A walk along one face of a DnaA domain, one substitution at a time

The surface covered by this binder is a strongly basic one: a helix studded with positive side chains, a short loop, and the beginning of the next helix. It belongs to the target, the Chromosomal replication initiator DnaA C-terminal domain-containing protein, from marine sediment metagenome. DnaA proteins start chromosome replication in bacteria by binding DNA.

Everything here, structures and binding outcomes alike, was computed; nothing was measured.

The target sequence: MNRSFSKFVARLDKIRLRQVLEKRALKRHVSLRELYEGPDLAPSIVAARRDVYTWLLGEGKGLREIARLFDRAPSGVSKLTQKNSVRKKARRRRAS

The starting minibinder, 63 residues long: SIPSLSSREKRRIKRPIRRIMHPLIDIFVEYDDANGGRDTEITDELLTLIRRLHDLLDEVDAA

Co-folded model of the target and the binder:
Amino acid sequence: MNRSFSKFVARLDKIRLRQVLEKRALKRHVSLRELYEGPDLAPSIVAARRDVYTWLLGEGKGLREIARLFDRAPSGVSKLTQKNSVRKKARRRRAS
Amino acid sequence: SIPSLSSREKRRIKRPIRRIMHPLIDIFVEYDDANGGRDTEITDELLTLIRRLHDLLDEVDAA
């Protein structure tokens, strides 16, 4: 039986982030399990991860800290949160 | 001895569970946004139900 997700949840519980991250993922209809170990190419999961990593950066977590929390490489976190990886912004809708 | 579920049987069981879960998530998100993200008794109960439905889907996958 794979124990990696249970350990992830325990890490989140220790720093009291489980519920807030779960809520943010649910805005994309993504479960906490899917956020942690869901397919890398699923658009909703990518979007949920981007939202969560961006929020954690805004809360003062570093890229390496976030990567360790999710058992991912720091480059995987930075790729989703950097400006050059951001899709076309909502500013286009405002400009029309 | 104990028979396992086929992929077709798993899909048949999971589909109605998802149909219950998705509107519940929408309701949760609406009320959580209305409360400014603060935990309330109603939103805590909704989240508990959503977690139980996700756990049930996981159990079906493991069956």

On the target, the first helix offered R18, Q19, E22, K23, L26 and K27. The loop added H29, V30 and S31, and the next helix added R33 and E34. Most of the charge was positive, E22 and E34 were the acidic exceptions, and L26 was a greasy spot in the middle. The binder met this face with two helices and the loop between them. From its helix 1, I25 and F28 covered L26, while D32 paired with K23. In the loop, D39 also paired with K23, and the backbone of G37 hydrogen-bonded to that same lysine. From helix 2, R51 formed a salt bridge with the target's E22. This starting minibinder was the first baseline, and each design below was compared with the best one so far.

The first design carried F28W and D58Q. In the baseline, F28 on helix 1 lay against the target's K23 and L26, and D58 on helix 2 formed a salt bridge with R33. The pair scored below the baseline, which stayed as it was. W28 reached K27 as well as K23 and L26, but Q58 only rested against R33. Glutamine has no charge to offer an arginine, which may have contributed, though the two substitutions can't be separated here.

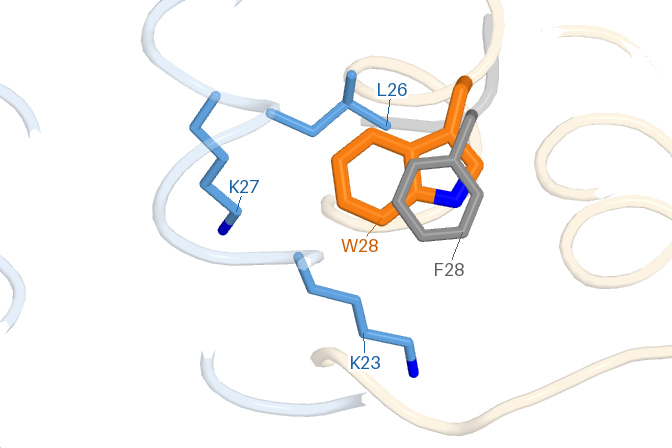
Close-up of F28W near the target's K23, L26 and K27, with the old side chain in gray, the new one in orange and the target's residues in blue. Each close-up shows one of several predicted models, with close polar atoms joined by dashes; a bond that most other predictions lack is treated as absent in the text.

Next came H22D with D58H. H22, on helix 1, sat against the target's H29, and D58 held its salt bridge with R33. This design scored far above the baseline and replaced it. D22 kept the contact with H29 and added a hydrogen bond, while H58 gave up the salt bridge and simply lay against R33. The new hydrogen bond is a plausible source of the predicted gain, but the substitutions arrived together, so neither can claim it.

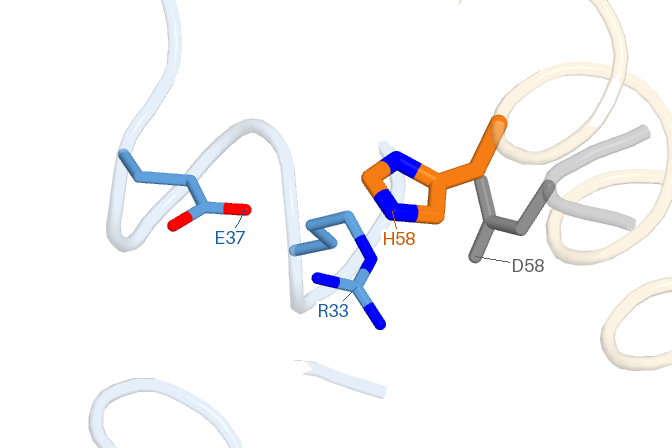
Close-up of D58H, with the target's R33 and E37 drawn.

D39W was tried alone. D39, in the binder's loop, hydrogen-bonded to the target's Q19 and formed a salt bridge with K23. The substitution was predicted to diminish binding, so D39 stayed. W39 rested on Q19 and lost the link to K23, and the binder's D33 also lost its salt bridge with K27. A likely reason is that a large neutral side chain can't replace a negative charge beside a lysine.

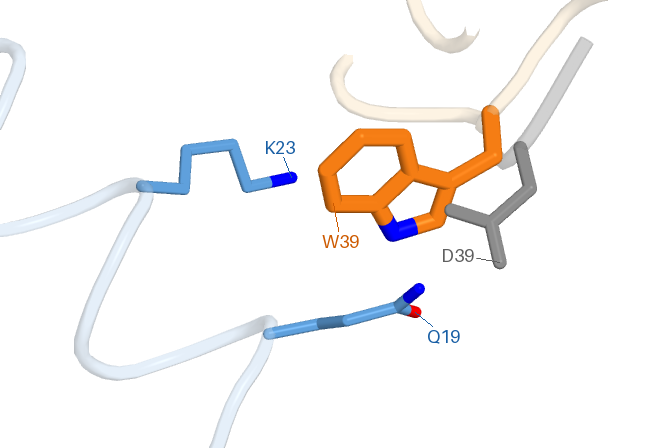
Close-up of D39W, with the target's Q19 and K23 drawn.

The following design combined V29N and E45A. V29, on helix 1, packed against the target's K27; E45, on helix 2, had no steady contact. Together they were predicted to boost binding, and the design became the new baseline. N29 still lay along K27, and its side chain now hydrogen-bonded to the backbone of L26. A45 touched nothing. Elsewhere, the binder's R18 gained a salt bridge with E34, while L47 and I50 loosened their packing. The polar side chain at 29 may have helped by finding a hydrogen-bonding partner, although E45A was never tested apart from it.

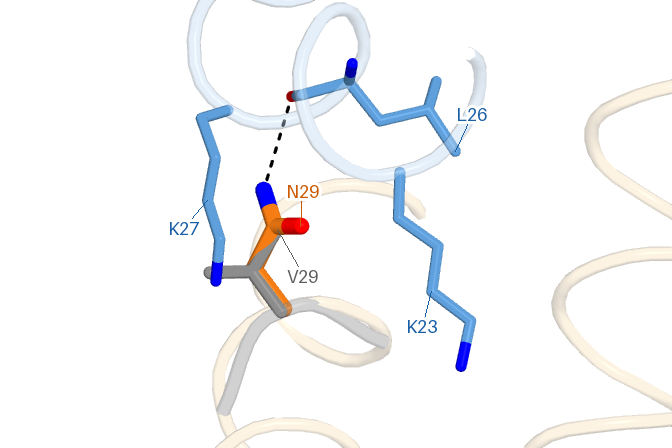
Close-up of V29N, with the target's K23, L26 and K27 drawn.

N29E then put an acid at that same position, where N29 had been bonded to the backbone of L26 and packed on K27. It scored far below the baseline and was dropped. On paper that is surprising, because E29 formed a salt bridge with K27 and a hydrogen bond to that residue's backbone. It did lose the bond to L26, but the contacts alone don't explain so large a predicted drop.

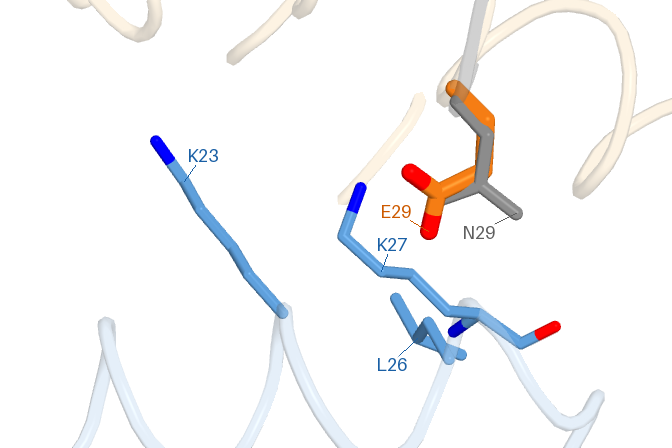
Close-up of N29E, with the target's K23, L26 and K27 drawn.

Two helix 2 positions changed in the next design, L47F and R51M. L47 made only light contact with the target's Q19, E22 and L26. R51 formed a salt bridge with E22, despite having the like-charged R18 nearby. The design scored below the baseline, so both residues stayed. F47 packed on E22 and L26, and M51 also settled on L26. What disappeared was the charge pairing with E22, a reasonable suspect, though L47F may have played its part.

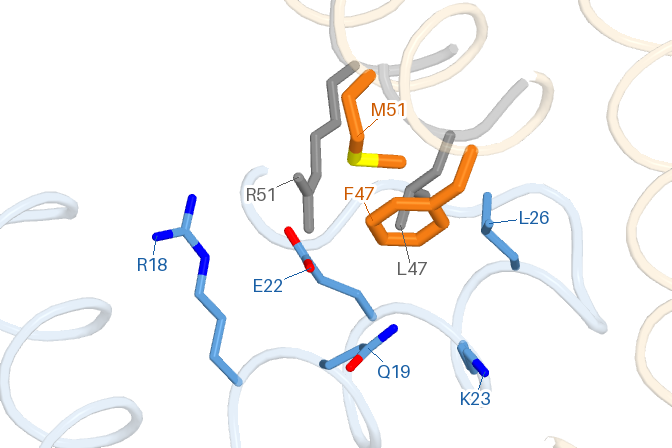
Close-up of L47F and R51M, with the target's R18, Q19, E22, K23 and L26 drawn.

F28W returned, this time by itself on the improved baseline, where F28 still covered K23 and L26. Binding was predicted to diminish sharply, and F28 was kept. W28 again added K27 to its contacts, yet D22 lost its touch on H29 altogether, and the salt bridge between the binder's R18 and the target's E34 was gone. The larger tryptophan may simply have been too big for this spot, at a cost to its neighbors.

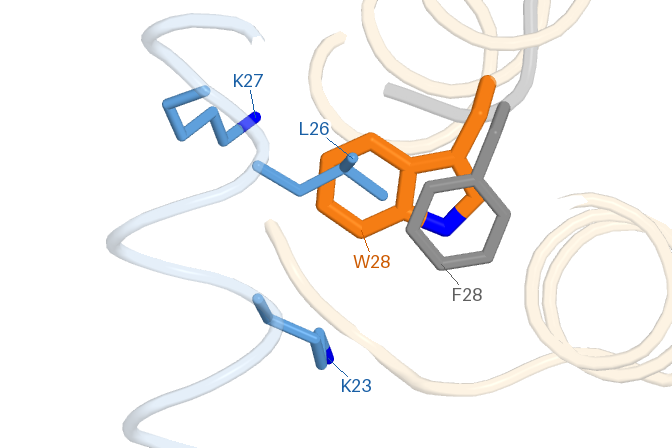
Close-up of F28W on the improved baseline, with the target's K23, L26 and K27 drawn.

Tyrosine went in at two helix 1 positions at once, as D22Y and N29Y. D22 was hydrogen-bonded to H29, and N29 to the backbone of L26. The design scored far below the baseline, which held. The model could not settle on how this binder would sit, so there are no new contacts to trust. Two bulky rings in place of two small polar side chains may have been more than the surface could accommodate.

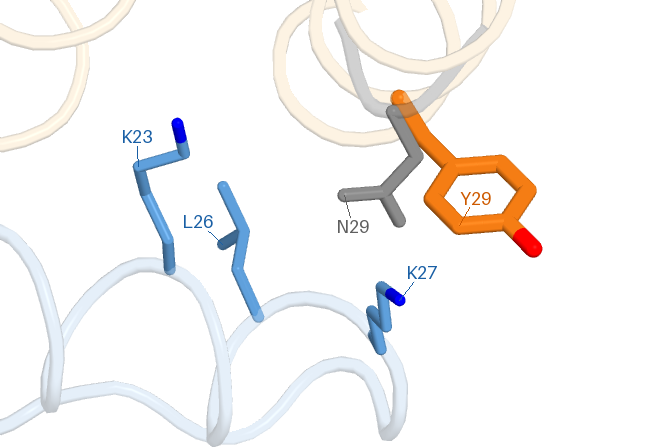
Close-up of N29Y, with the target's K23, L26 and K27 drawn.

P16E and D22N followed. P16, on helix 1, had no steady contact with the target, while D22 bonded to and packed on H29. The design scored level with the baseline, and neither substitution was carried forward. E16 touched nothing, and N22 kept both of D22's contacts. Asparagine can hydrogen-bond as aspartate does, so a negative charge may not be essential opposite H29.

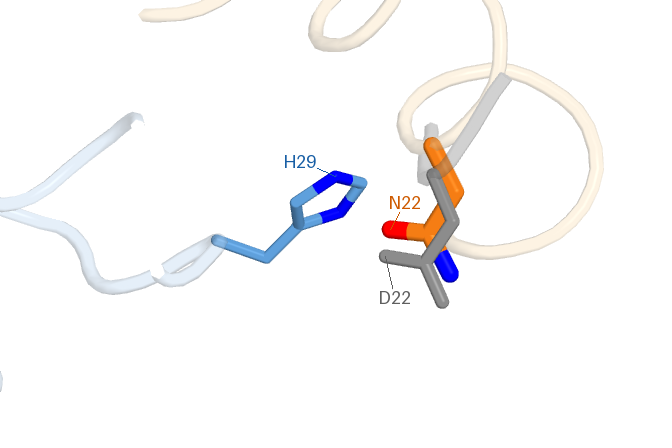
Close-up of D22N, tried with P16E, with the target's H29 drawn.

D22N appeared again, now with D44N. D22 had the same hold on H29, and D44, on helix 2, had no steady contact. Once more the prediction was practically unchanged, and the baseline stood. N22 kept the bond and the packing, and N44 remained clear of the target. The binder's R18 lost its salt bridge with E34 without a visible penalty, perhaps because L47 gained contact with Q19.

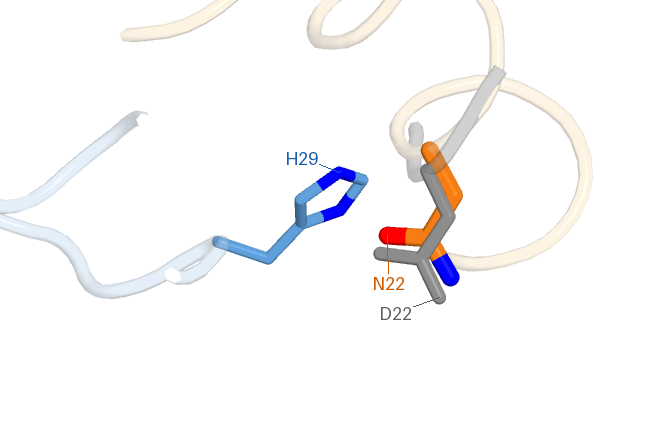
Close-up of D22N, tried with D44N, with the target's H29 drawn.

The next pair was D22E and R51E. D22 was the partner of the target's H29, and R51 was the partner of the target's E22. This design scored far below the baseline and was set aside. The binder was modelled in a different position, where its own E22 had no steady contact and E51 paired with the target's R24. An acid at 51 would have faced the target's acidic E22 in the old position, and that repulsion may have helped to push the binder away.

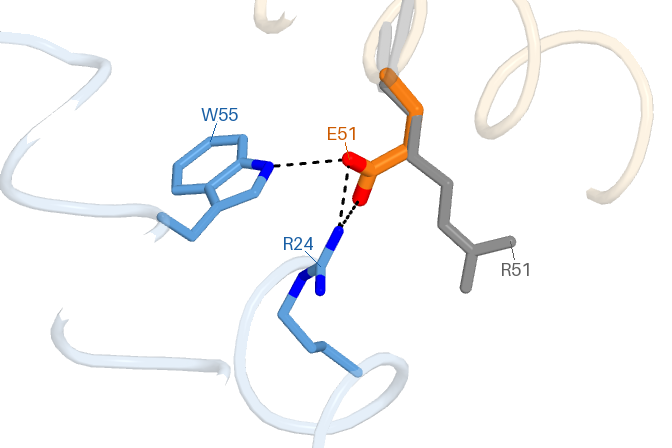
Close-up of R51E in the new position, with the old binder laid onto it and the target's R24 and W55 drawn.

F28L and N29T trimmed two neighbors on helix 1. F28 covered K23 and L26; N29 packed on K27 and bonded to the backbone of L26. Together they were predicted to diminish binding severely, and the baseline remained. L28 reached only K23, and T29 kept K27 but lost its hydrogen bond. The binder's D26 and D39 also lost their hydrogen bonds to H29 and Q19. Leucine is smaller than phenylalanine and probably covered too little of L26, but the share owed to each substitution is unknown.

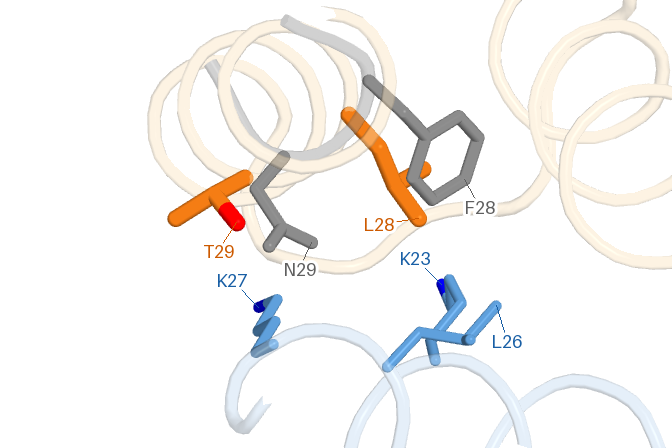
Close-up of F28L and N29T, with the target's K23, L26 and K27 drawn.

T48S was a quiet change on helix 2, at a residue with no steady target contact. The score matched the baseline's, and T48 was retained. S48 made no contact either, so there was little reason to expect a shift.

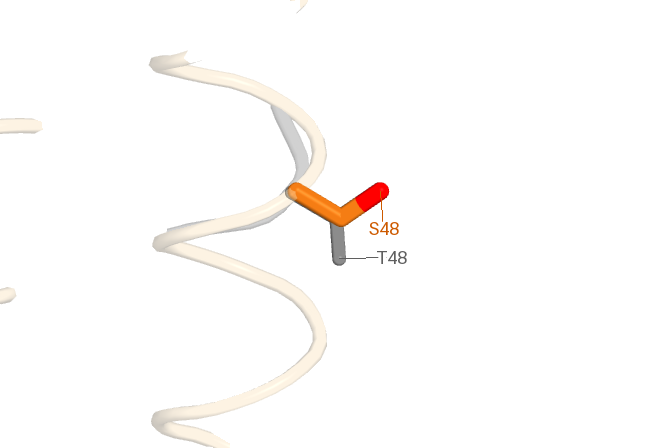
Close-up of T48S, where no target residue is close enough to be drawn.

D33R and L47F came next. D33, near the end of helix 1, formed a salt bridge with K27, and L47 grazed Q19, E22 and L26. The design scored below the baseline, so neither was kept. F47 spread over Q19, E22, K23 and L26, but R33 on the binder touched nothing, and both N29 and D32 lost packing. Swapping an acid for a base beside a lysine probably hurt, and the wider reach of F47 did not make up for it.

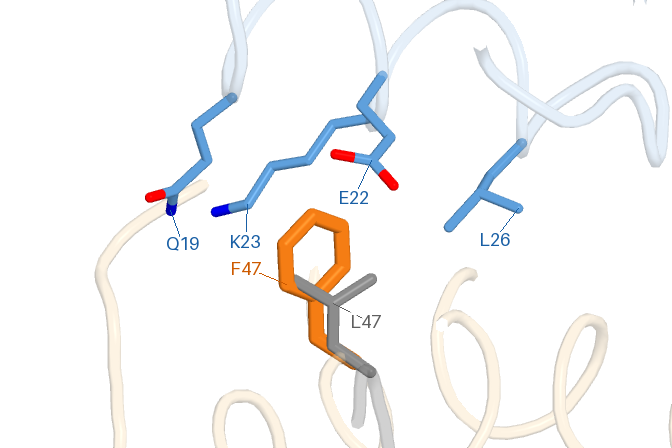
Close-up of L47F, with the target's Q19, E22, K23 and L26 drawn.

H54F changed a helix 2 residue that had packed on the target's S31. This one was predicted to boost binding, and it became the new baseline. F54 touched L26 and V30 as well as S31, and L47 picked up Q19. The contact had certainly widened, but whether that was the cause could not be read from the contacts alone.

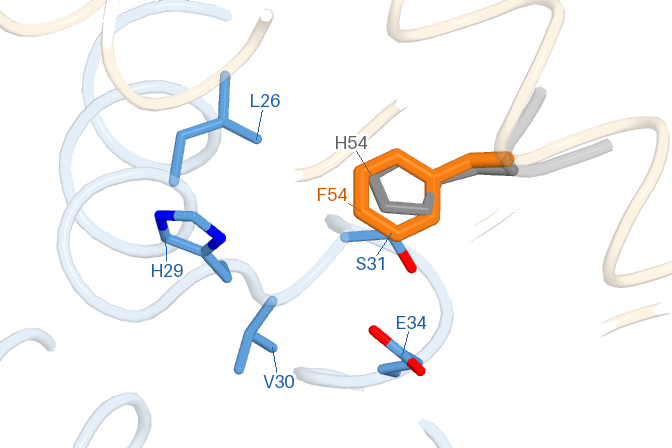
Close-up of H54F, with the target's L26, H29, V30, S31 and E34 drawn.

F54Q then tested the same position, where F54 lay across L26, V30 and S31. The outcome was a tie, and F54 stayed in the baseline. Q54 touched only S31. Losing the contacts with L26 and V30 made no clear difference, so a broad greasy contact does not seem to be required here.

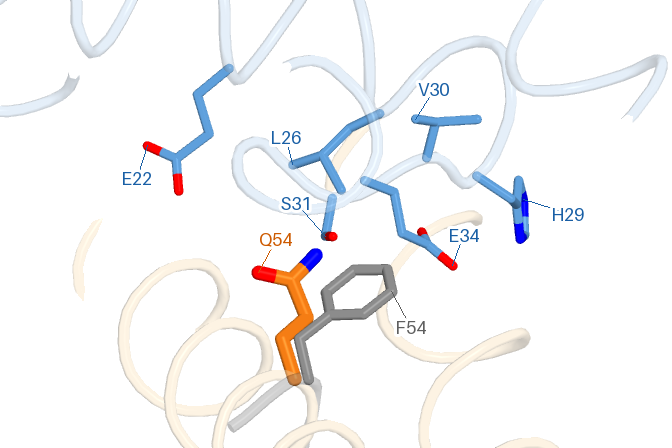
Close-up of F54Q, with the target's E22, L26, H29, V30, S31 and E34 drawn.

The best design overall was therefore the one with H22D, V29N, E45A, H54F and D58H, predicted to bind far better than the starting minibinder: SIPSLSSREKRRIKRPIRRIMDPLIDIFNEYDDANGGRDTEITDALLTLIRRLFDLLHEVDAA

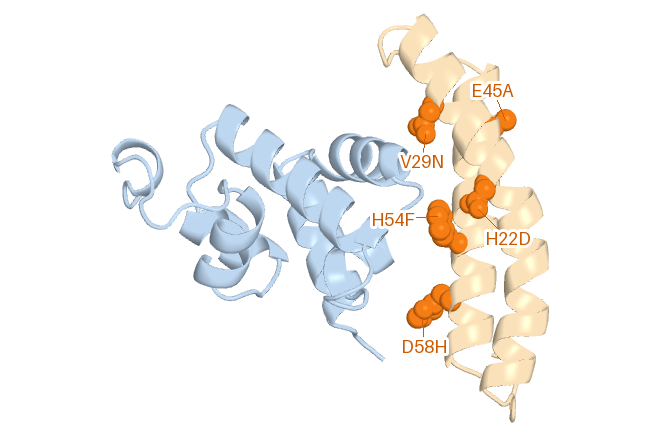
The whole final complex, with the target in pale blue, the binder in pale orange and the side chains that differ from the start as orange spheres.

So what does this target want from a binder? The predictions favor acids facing its lysines: D39 and D32 by K23, and D33 by K27. D39W scored lower by itself, and D33R did so alongside L47F. More negative charge is not automatically better, though, as N29E showed. At 28 they favor phenylalanine over L26, with tryptophan too large and leucine, in a paired test, probably too small. At 29 they favor asparagine, which can reach the backbone of L26; glutamate fared badly alone, and tyrosine and threonine did so in pairs. At 22, a short side chain that hydrogen-bonds to H29 looks best, whether aspartate or asparagine. R51 appears worth keeping opposite the target's E22, and L47 worth leaving as leucine, though the evidence for both comes from paired substitutions. Position 54 accepted phenylalanine or glutamine about equally, and H58 served well near R33, with its own share unproven. Changes at P16, D44 and T48, away from the target, are expected to matter little.